The target is UPF0235 protein SAMN05192558_10534 from Actinomycetes, or possibly one domain of it: MVFRFGVRVKPGARKSKVGGRWTDALVVAVAAPAVEGKANEAVRRALAAAFGVRRQDIHIVTGDRGRDKVVEIDPPPDDAKSTLDRLLDER

The starting binder is an antibody Fv with a heavy and a light chain: VH: QVQLQESGPGLVKPSQTLSLTCSFSGFSLSNVVNGVGWIRQPSGKGLEWLAHIDGEDKKYYNPSLKSRLTISKDTSKNQVSLKITSVTAADTAVYFCAHLGLYYQSFDYWGQGTLVTVSS VL: DIQMTQSTSSLSASVGDRVTITCRASQSIYHMLNWYQQKPGKAVKLLIYYTDKLQSGVPSRFSGSGSGTDYTLTISSLQQEDFATYFCQQSGRSSLTFGQGTKLEIK

Predicted complex (target, then binder):
């Protein structure tokens, strides 16, 4: 069972933040540079903290090299959809 | 305006290879993230996902058909192709290509479909 | 593979009716459920994605709900143009599967 959603990454932020909407995607700002691999690990850490899961439960399904990513949580927390909906509605 | 157009042979004999091409306008394959894929529908029946290919050239196949399927894309021609080997009458269907939406693996734009009949 | 079951293959209704179409997954798909409309001779149209999100250009009389294994598409006041076949589709795995469809017919 997996929980899958879209992410728009903003690399090079002053500090990490998960919240806000870019089209249908959750915005993830990370301090890591836009260097392959470093940003992806920062995204996984930020999402793990925001959803209350382990980093190893977060997988990037598509968009390893791009700012637009499809991400999944496996196993998902019971509150995954309500958490995502709240985070999408933040400014 | 996003449009997808299937091109196929119409009629294929059993045991041959079925080749399909999807051409696009209104978007570039270089900008696709989640993918472009193929779905088929036998007459009077439901929809069956066959395969899709994402923007990083990862290929996803229906596991029940994987041994017979090959999907590829040509970004310079803005085309995605599907081959199905060793066809039988069970492969007679309308074949659709469709775009997978950016984030949720929903098929948000579809072609009109092309009928392929497998018959002696 | 996740099997998708639409228990009703055909449903009769009148213009103005409230219609509910159901879809069941063989295991939890965690809201990764999409709805499509198909009319003869027309391209398939995405209606609802991610359980309850309305695709651009789709009338607000369409809505979706559900969780776990059980999902519904609702048409709040049926219009003449809504007579069509409706499919659910799951995207909770790398394998994508559709329900067999529910044909909505004029009563």
């Amino acid at each position: 069972m997996v929980f899958r959603f879209g992410v728009r990454v903003k690399p090079g932020a002053r500090k990490s933040k998960v919240g806000g909407r870019w089209t249908d995607a959750l915005v993830v700002a990370v301090a890591a540079p836009a260097v392959e691999g470093k940003a992806n690990e920062a995204v996984r850490r930020a999402l793990a903290a925001a959803f209350g899961v382990r980093r190893q439960d977060i997988h990037i399904v598509t968009g390893d090299r791009g700012r637009d990513k499809v991400v999944e949580i496996d196993p998902p927390p019971d509150d995954a959809k309500s958490t995502l909906d709240r985070l999408l509605d933040e400014r | 305006q996003v449009q997808l157009q299937e091109s196929g042979p119409g009629l294929v004999k059993p045991s041959q290879t079925l080749s399909l091409t999807c051409s696009f306008s209104g978007f570039s394959l270089s900008n696709v993230v989640n993918g472009v894929g193929w779905i088929r529908q036998p007459s009077g029946k439901g929809l069956e996902w066959l395969a899709h290919i994402d923007g990083e050239d990862k290929k996803y196949y229906n596991p029940s058909l994987k041994s017979r399927l090959t999907i590829s894309k040509d970004t310079s021609k803005n085309q995605v192709s599907l081959k199905i080997t060793s066809v039988t009458a069970a492969d007679t269907a309308v074949y659709f290509c469709a775009h997978l939406g950016l984030y949720y693996q929903s098929f948000d734009y579809w072609g009109q479909g092309t009928l392929v009949t497998v018959s002696s | 593979d996740i099997q998708m079951t639409q228990s009703t293959s055909s449903l009769s209704a009148s213009v103005g009716d409230r219609v509910t179409i159901t879809c069941r997954a063989s295991q939890s798909i965690y809201h990764m459920l999409n709805w499509y409309q198909q009319k003869p001779g027309k391209a398939v149209k995405l209606l609802i994605y991610y359980t309850d999100k309305l695709q651009s250009g789709v009338p607000s009389r369409f809505s979706g709900s559900g969780s776990g294994t059980d999902y519904t598409l609702t048409i709040s006041s049926l219009q003449q143009e809504d007579f069509a076949t409706y499919f659910c589709q799951q995207s909770g795995r790398s394998s994508l599967t559709f329900g067999q469809g529910t044909k909505l017919e004029i009563k």

The site takes in the target's N-terminal stretch from Met1 to Val7, the segment from Thr23 to Ala25, and the strands and loop around Thr62, Asp68 and Val70. It extends over the Pro76 loop to a helix bearing Lys81, Leu84, Asp85 and Leu88. Numbering is sequential along each chain and follows no antibody scheme. Nothing here is measured: all structures and outcomes are computed predictions.

Each round makes replacements in the template, the best design so far. The first template is the starting Fv, which has no reliable modelled placement on the target.

## Round 1: light Lys53 and Ser94

Consider light Lys53 to Arg with light Ser94 to Asn, which together improve predicted binding. A defined complex appears, in which light Arg53, in CDR-L2, hydrogen bonds to the backbone of target Asp24, despite lying near the like charge of target Arg21. Light Asn94, in CDR-L3, makes no consistent contact. Neither replacement can be credited alone, and both enter the template.

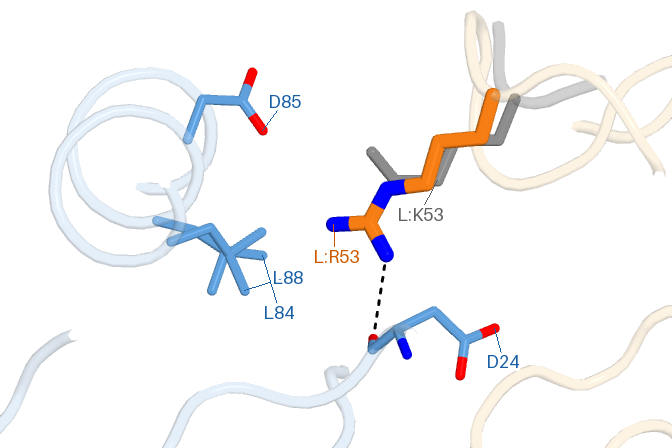
Light Lys53 to Arg is shown with the old side chain in gray, the new one in orange, and target Asp24, Leu84, Asp85 and Leu88 in blue. Only one of the repeated predictions is pictured each time, with dashes for its possible hydrogen bonds; the discussion ignores those that don't recur across predictions.

## Round 2: light Tyr30

For light Tyr30 to Asp, the finding is that predicted binding deteriorates sharply. This CDR-L1 tyrosine rests against target Met1 and Pro76, and with aspartate the complex is no longer well defined. A short, charged side chain probably suits these nonpolar partners poorly. The template keeps tyrosine.

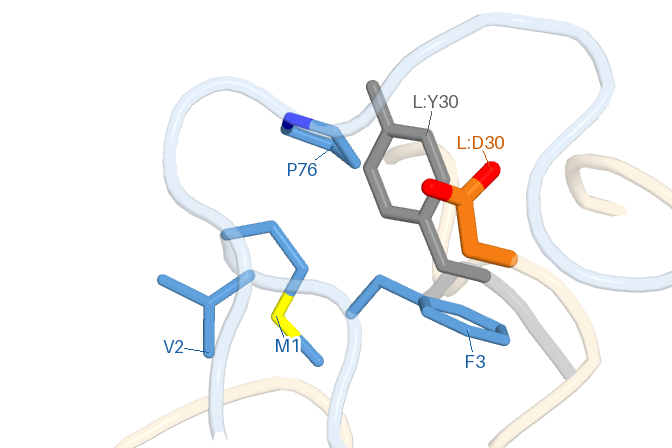
Light Tyr30 to Asp is overlaid on the template's pose, beside target Met1, Val2, Phe3 and Pro76.

## Round 3: light Asp52

The light Asp52 to Trp variant is predicted to bind far more weakly. The CDR-L2 aspartate forms a salt bridge with target Lys81, although target Asp85 is also close. Tryptophan leaves no dependable placement, plausibly because it removes the charge pair and adds bulk beside the helix. Aspartate stays.

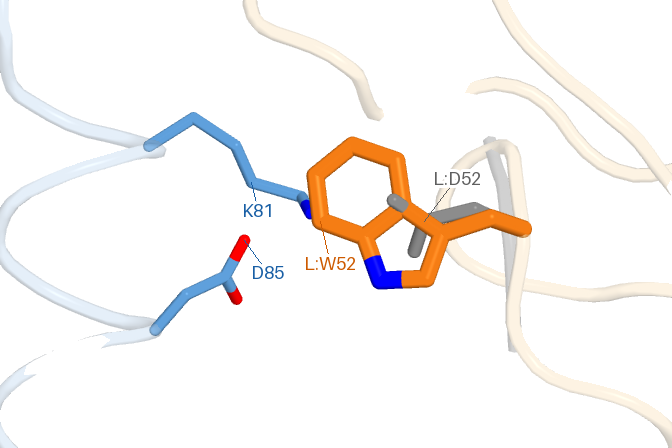
Light Asp52 to Trp is overlaid on the template's pose, with target Lys81 and Asp85.

## Round 4: heavy Tyr103

With heavy Tyr103 to Lys introduced, computed affinity falls steeply. The CDR-H3 tyrosine lies against target Gly6, Asp24, Ala25 and Asp68, and hydrogen bonds to the last of these. The lysine variant has no settled position despite the nearby acids, which suggests that the ring matters more than a complementary charge. The template is unchanged.

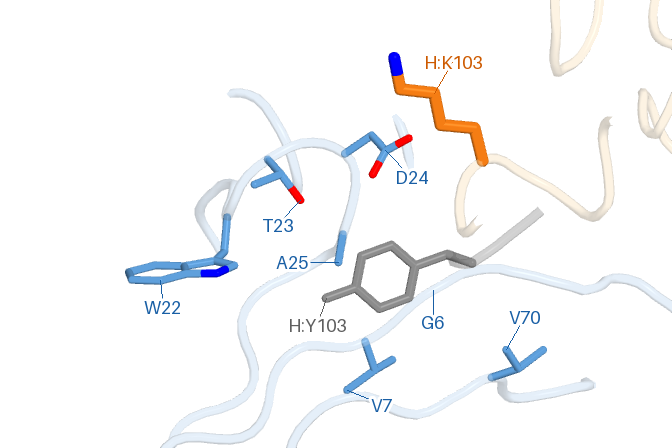
Heavy Tyr103 to Lys is overlaid on the template's pose, near target Gly6, Asp24, Ala25 and Val70.

## Round 5: light Arg53

Consider light Arg53 to Ser, which greatly worsens predicted binding. Arginine reaches the backbone of target Asp24, whereas serine yields no reliable complex. Any relief from repulsion by target Arg21 is apparently outweighed by the loss of a long, positive hydrogen bond donor. Arginine is retained.

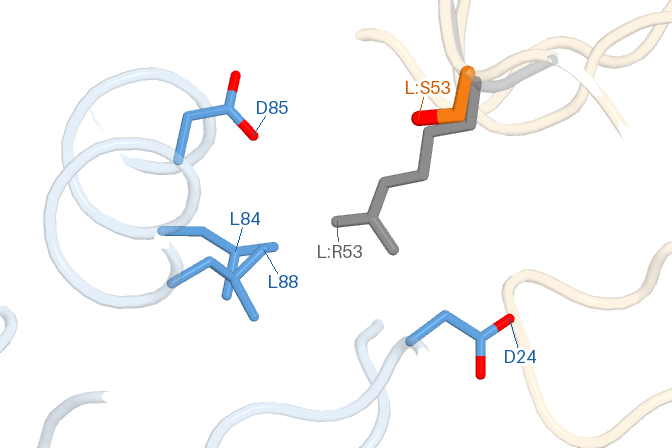
Light Arg53 to Ser is overlaid on the template's pose, with target Asp24, Leu84, Asp85 and Leu88.

## Round 6: heavy Val32

For heavy Val32 to Pro, the result is a large improvement in predicted binding. The CDR-H1 valine has no stable contact, and proline only grazes target Thr62 and Gly63, so the main changes lie elsewhere. Heavy Val33 now packs against target Asp68, heavy Lys58 hydrogen bonds to the backbone of target Val61, and the backbone of heavy Leu102 bonds to target Arg4.

In exchange, heavy Tyr103 releases target Asp68, and light Tyr50 loses its bond to the backbone of target Arg4. Proline restricts the backbone and may hold the loop in a shape that seats the heavy chain better. It joins the template.

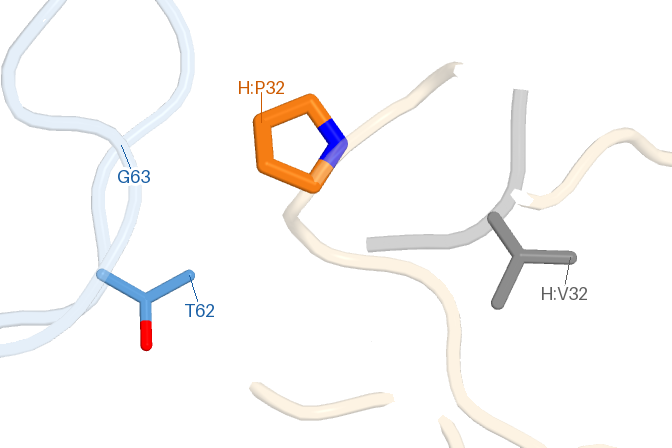
Heavy Val32 to Pro is shown near target Thr62 and Gly63, with the previous binder overlaid on the new pose.

## Round 7: heavy Leu102 and light Tyr30

The variant combining heavy Leu102 to Trp and light Tyr30 to His is predicted to bind much worse. In CDR-H3, tryptophan trades the backbone hydrogen bond to target Arg4 for a bond to target Thr62 and packing against target Thr62 and Val70. Histidine still meets target Met1 and Pro76. The cost cannot be divided between the replacements, and neither is kept.

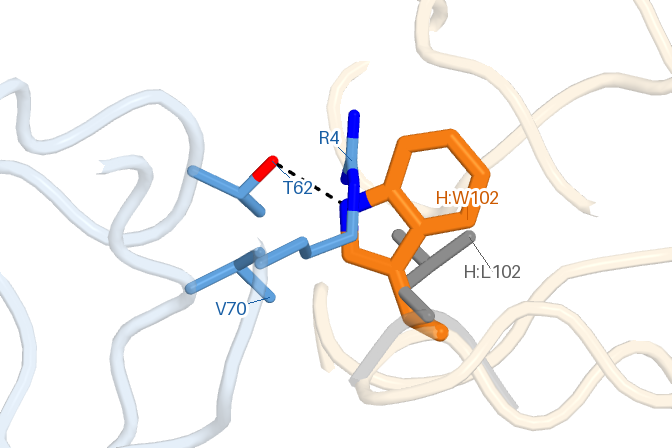
Heavy Leu102 to Trp is shown with target Arg4, Thr62 and Val70.

## Round 8: light Tyr30

With light Tyr30 to Phe introduced, modelled affinity falls. Both rings lie against target Met1 and Pro76, so the contacts do not explain the difference. The missing hydroxyl appears to matter in some less direct way, and tyrosine remains.

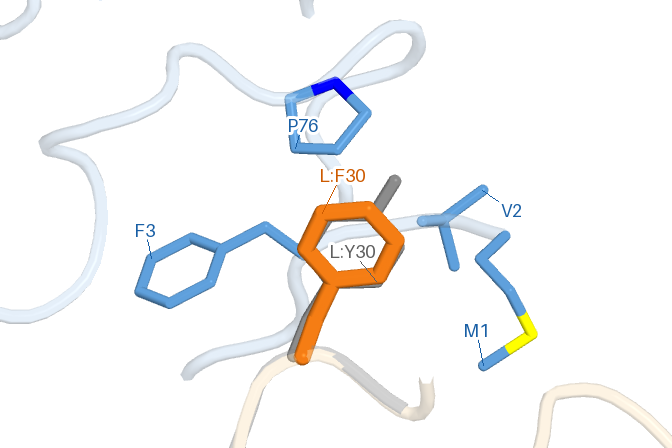
Light Tyr30 to Phe is shown with target Met1, Val2, Phe3 and Pro76.

## Round 9: light Tyr30

Consider light Tyr30 to Lys, which weakens predicted binding. Lysine preserves the contacts with target Met1 and Pro76, and light Arg93 gains packing against target Val2. A flexible, charged chain may nevertheless fit this nonpolar patch less well than tyrosine does. The template stands.

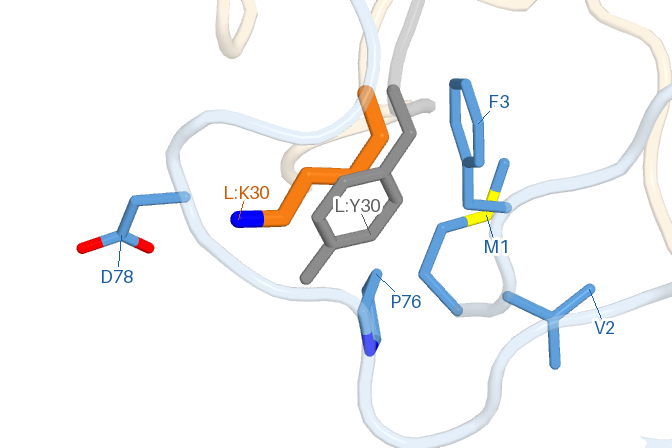
Light Tyr30 to Lys is shown with target Met1, Val2, Phe3, Pro76 and Asp78.

## Round 10: heavy Tyr103 and light Tyr30

For heavy Tyr103 to Phe with light Tyr30 to Phe, the finding is that computed binding deteriorates. Heavy Phe103 still covers target Gly6, Ala25 and Val70 but gives up target Asp24, while light Phe30 keeps target Met1 and Pro76. Light Tyr50 regains its bond to the target Arg4 backbone, and light Arg93 meets target Val2. Because the light replacement is unfavorable alone, the effect of the heavy one is unresolved. Neither is carried forward.

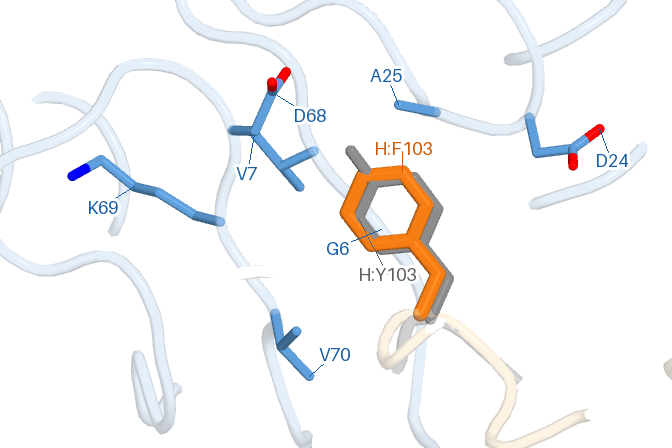
Heavy Tyr103 to Phe is shown among target Gly6, Asp24, Ala25, Asp68 and Val70.

## Round 11: heavy Asp54

The heavy Asp54 to Tyr variant is expected to bind far worse. The CDR-H2 aspartate only brushes target Thr62, and tyrosine finds no steady partner. Packing is lost between heavy Glu56 and target Thr62, and between heavy Tyr104 and target Phe5. Heavy Leu102 gains target Thr62 and Val70, and light Tyr30 gains target Val2. The bulky ring may shift how the neighboring loops sit, and aspartate stays.

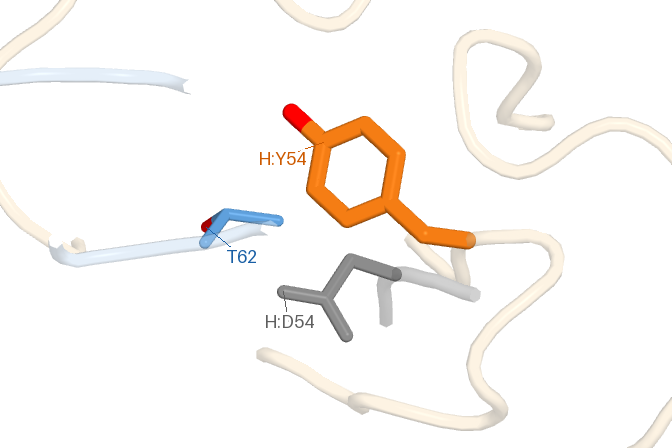
Heavy Asp54 to Tyr is shown beside target Thr62.

## Round 12: heavy Tyr104

With heavy Tyr104 to Asn introduced, predicted affinity holds about steady. The CDR-H3 tyrosine packs against target Phe5 and hydrogen bonds to the backbone of target Asp24, a residue that asparagine scarcely reaches.

The surroundings rearrange, perhaps in compensation. Heavy Tyr103 leaves target Val70 to pack and hydrogen bond with target Asp68, heavy Leu102 exchanges its bond to target Arg4 for contact with target Val70, and light Tyr50 loses target Phe3. With no clear gain, the template keeps tyrosine.

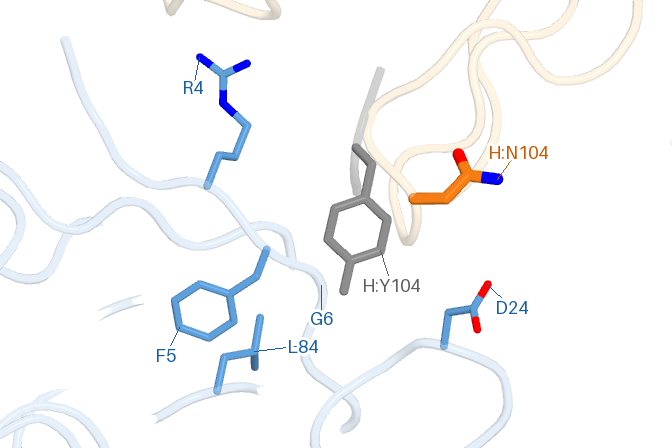
Heavy Tyr104 to Asn is shown with target Arg4, Phe5, Gly6, Asp24 and Leu84.

## Round 13: heavy Leu102

Consider heavy Leu102 to Asn, which worsens modelled binding. Asparagine keeps the backbone hydrogen bond to target Arg4, bonds further to that residue and touches target Val70. The backbone of heavy Tyr103 also bonds to target Arg4, as does light Tyr50. The added bonds may not repay the cost of stripping water from a polar amide. Leucine is retained.

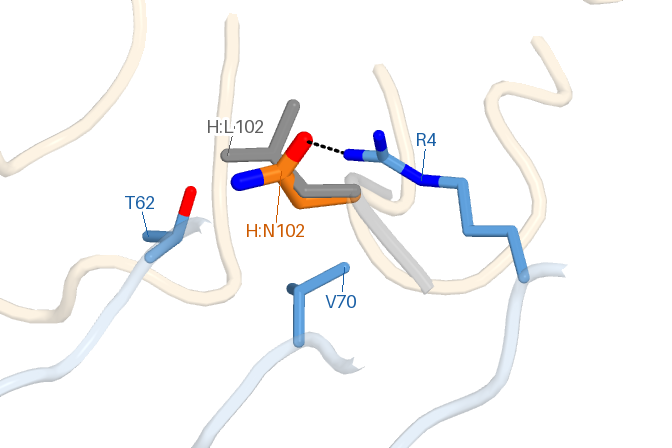
Heavy Leu102 to Asn is shown with target Arg4, Thr62 and Val70.

## Round 14: heavy Lys58

For heavy Lys58 to Met, the result is weaker predicted binding. The CDR-H2 lysine hydrogen bonds to the backbone of target Val61, while methionine, similar in length but lacking the amine, makes no lasting contact. That loss likely outweighs the restored bond between light Tyr50 and the target Arg4 backbone. Lysine stays.

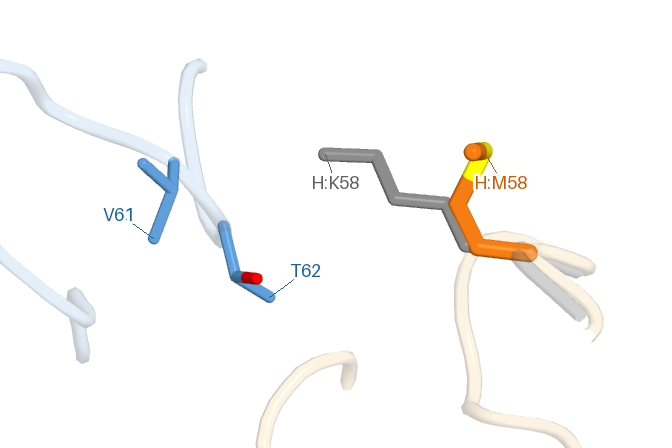
Heavy Lys58 to Met is shown beside target Val61 and Thr62.

## Round 15: heavy Glu56 and light Asp52

The variant with heavy Glu56 to Ser and light Asp52 to Glu is predicted to bind much more weakly. In CDR-H2, glutamate lies along target Thr62 and hydrogen bonds to the backbone of target Gly63, whereas serine only skims the threonine. Light Glu52 keeps the salt bridge to target Lys81 and remains near target Asp85. The contacts point toward the heavy replacement, but neither is isolated, and both are dropped.

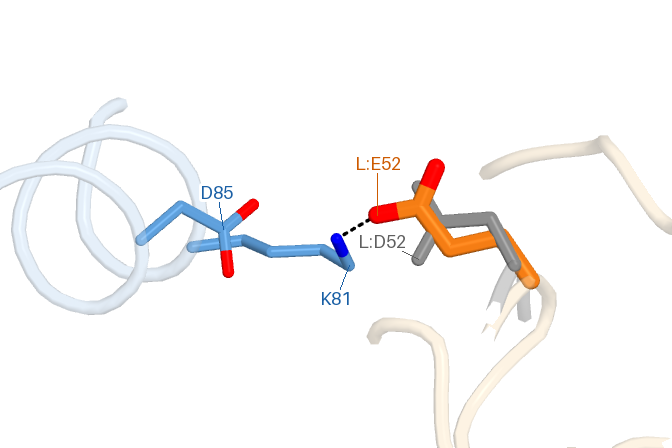
Light Asp52 to Glu is shown with target Lys81 and Asp85.

## Round 16: heavy Tyr103

With heavy Tyr103 to Glu introduced, computed affinity drops sharply. Tyrosine covers target Gly6, Asp24, Ala25 and Val70, and the glutamate variant cannot be placed reliably. Nearby target acids may repel it, but since lysine also fails here, loss of the uncharged ring is the likelier common cause. The template is unchanged.

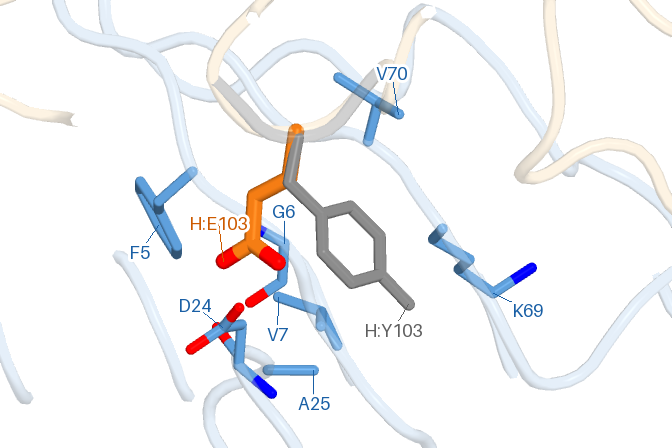
Heavy Tyr103 to Glu is overlaid on the template's pose, near target Gly6, Asp24, Ala25 and Val70.

## Round 17: light Met32

Consider light Met32 to Gln, which improves predicted binding. The CDR-L1 methionine simply rests against target Arg4, whereas glutamine hydrogen bonds to the backbone of target Val2 and Arg4 and packs against target Phe3. An amide both donates and accepts hydrogen bonds, which probably suits this stretch of exposed backbone.

Light Tyr50 regains its bond to the target Arg4 backbone while losing target Leu84. Light Asn94 also bonds to target Arg4, and light Arg53 is no longer close to target Arg21. Glutamine enters the template.

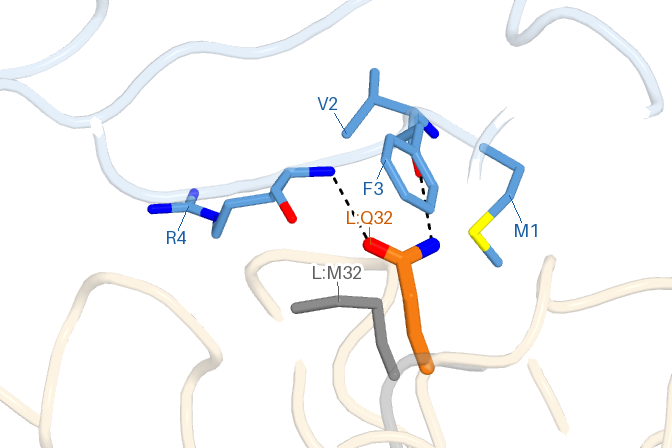
Light Met32 to Gln is shown with target Met1, Val2, Phe3 and Arg4.

## The resulting design

The best design carries heavy Val32 to Pro, light Met32 to Gln, light Lys53 to Arg and light Ser94 to Asn: VH: QVQLQESGPGLVKPSQTLSLTCSFSGFSLSNPVNGVGWIRQPSGKGLEWLAHIDGEDKKYYNPSLKSRLTISKDTSKNQVSLKITSVTAADTAVYFCAHLGLYYQSFDYWGQGTLVTVSS VL: DIQMTQSTSSLSASVGDRVTITCRASQSIYHQLNWYQQKPGKAVKLLIYYTDRLQSGVPSRFSGSGSGTDYTLTISSLQQEDFATYFCQQSGRNSLTFGQGTKLEIK

Its interface is modelled with confidence, and it is predicted to bind far better than the starting Fv.

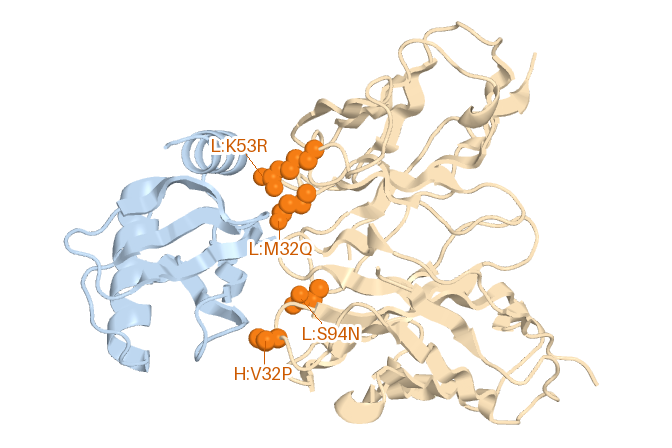
The final complex is shown with the target in pale blue, the binder in pale orange, and side chains that differ from the start as orange spheres.

## What the target wants from a binder

The predictions favor tyrosine at heavy 103, over target Gly6, Asp24, Ala25 and Val70, and at light 30, against target Met1 and Pro76. They also favor side chains that hydrogen bond to the target's backbone: light Gln32 and Tyr50 along the N-terminal stretch, and heavy Glu56 and Lys58 at target Gly63 and Val61. At the helix they favor complementary charges, with light Asp52 paired to target Lys81 and, in the final complex, light Arg53 to target Asp85. Proline at heavy 32 appears to support the interface indirectly, while heavy 104 tolerates asparagine.

The predictions disfavor either charge at heavy 103 or light 30, and even phenylalanine at the latter. They also disfavor bulky rings in place of light Asp52 or heavy Asp54, serine at light 53, and removal of the amine at heavy 58. Leucine is preferred to asparagine at heavy 102, where extra hydrogen bonds do not bring better predicted binding.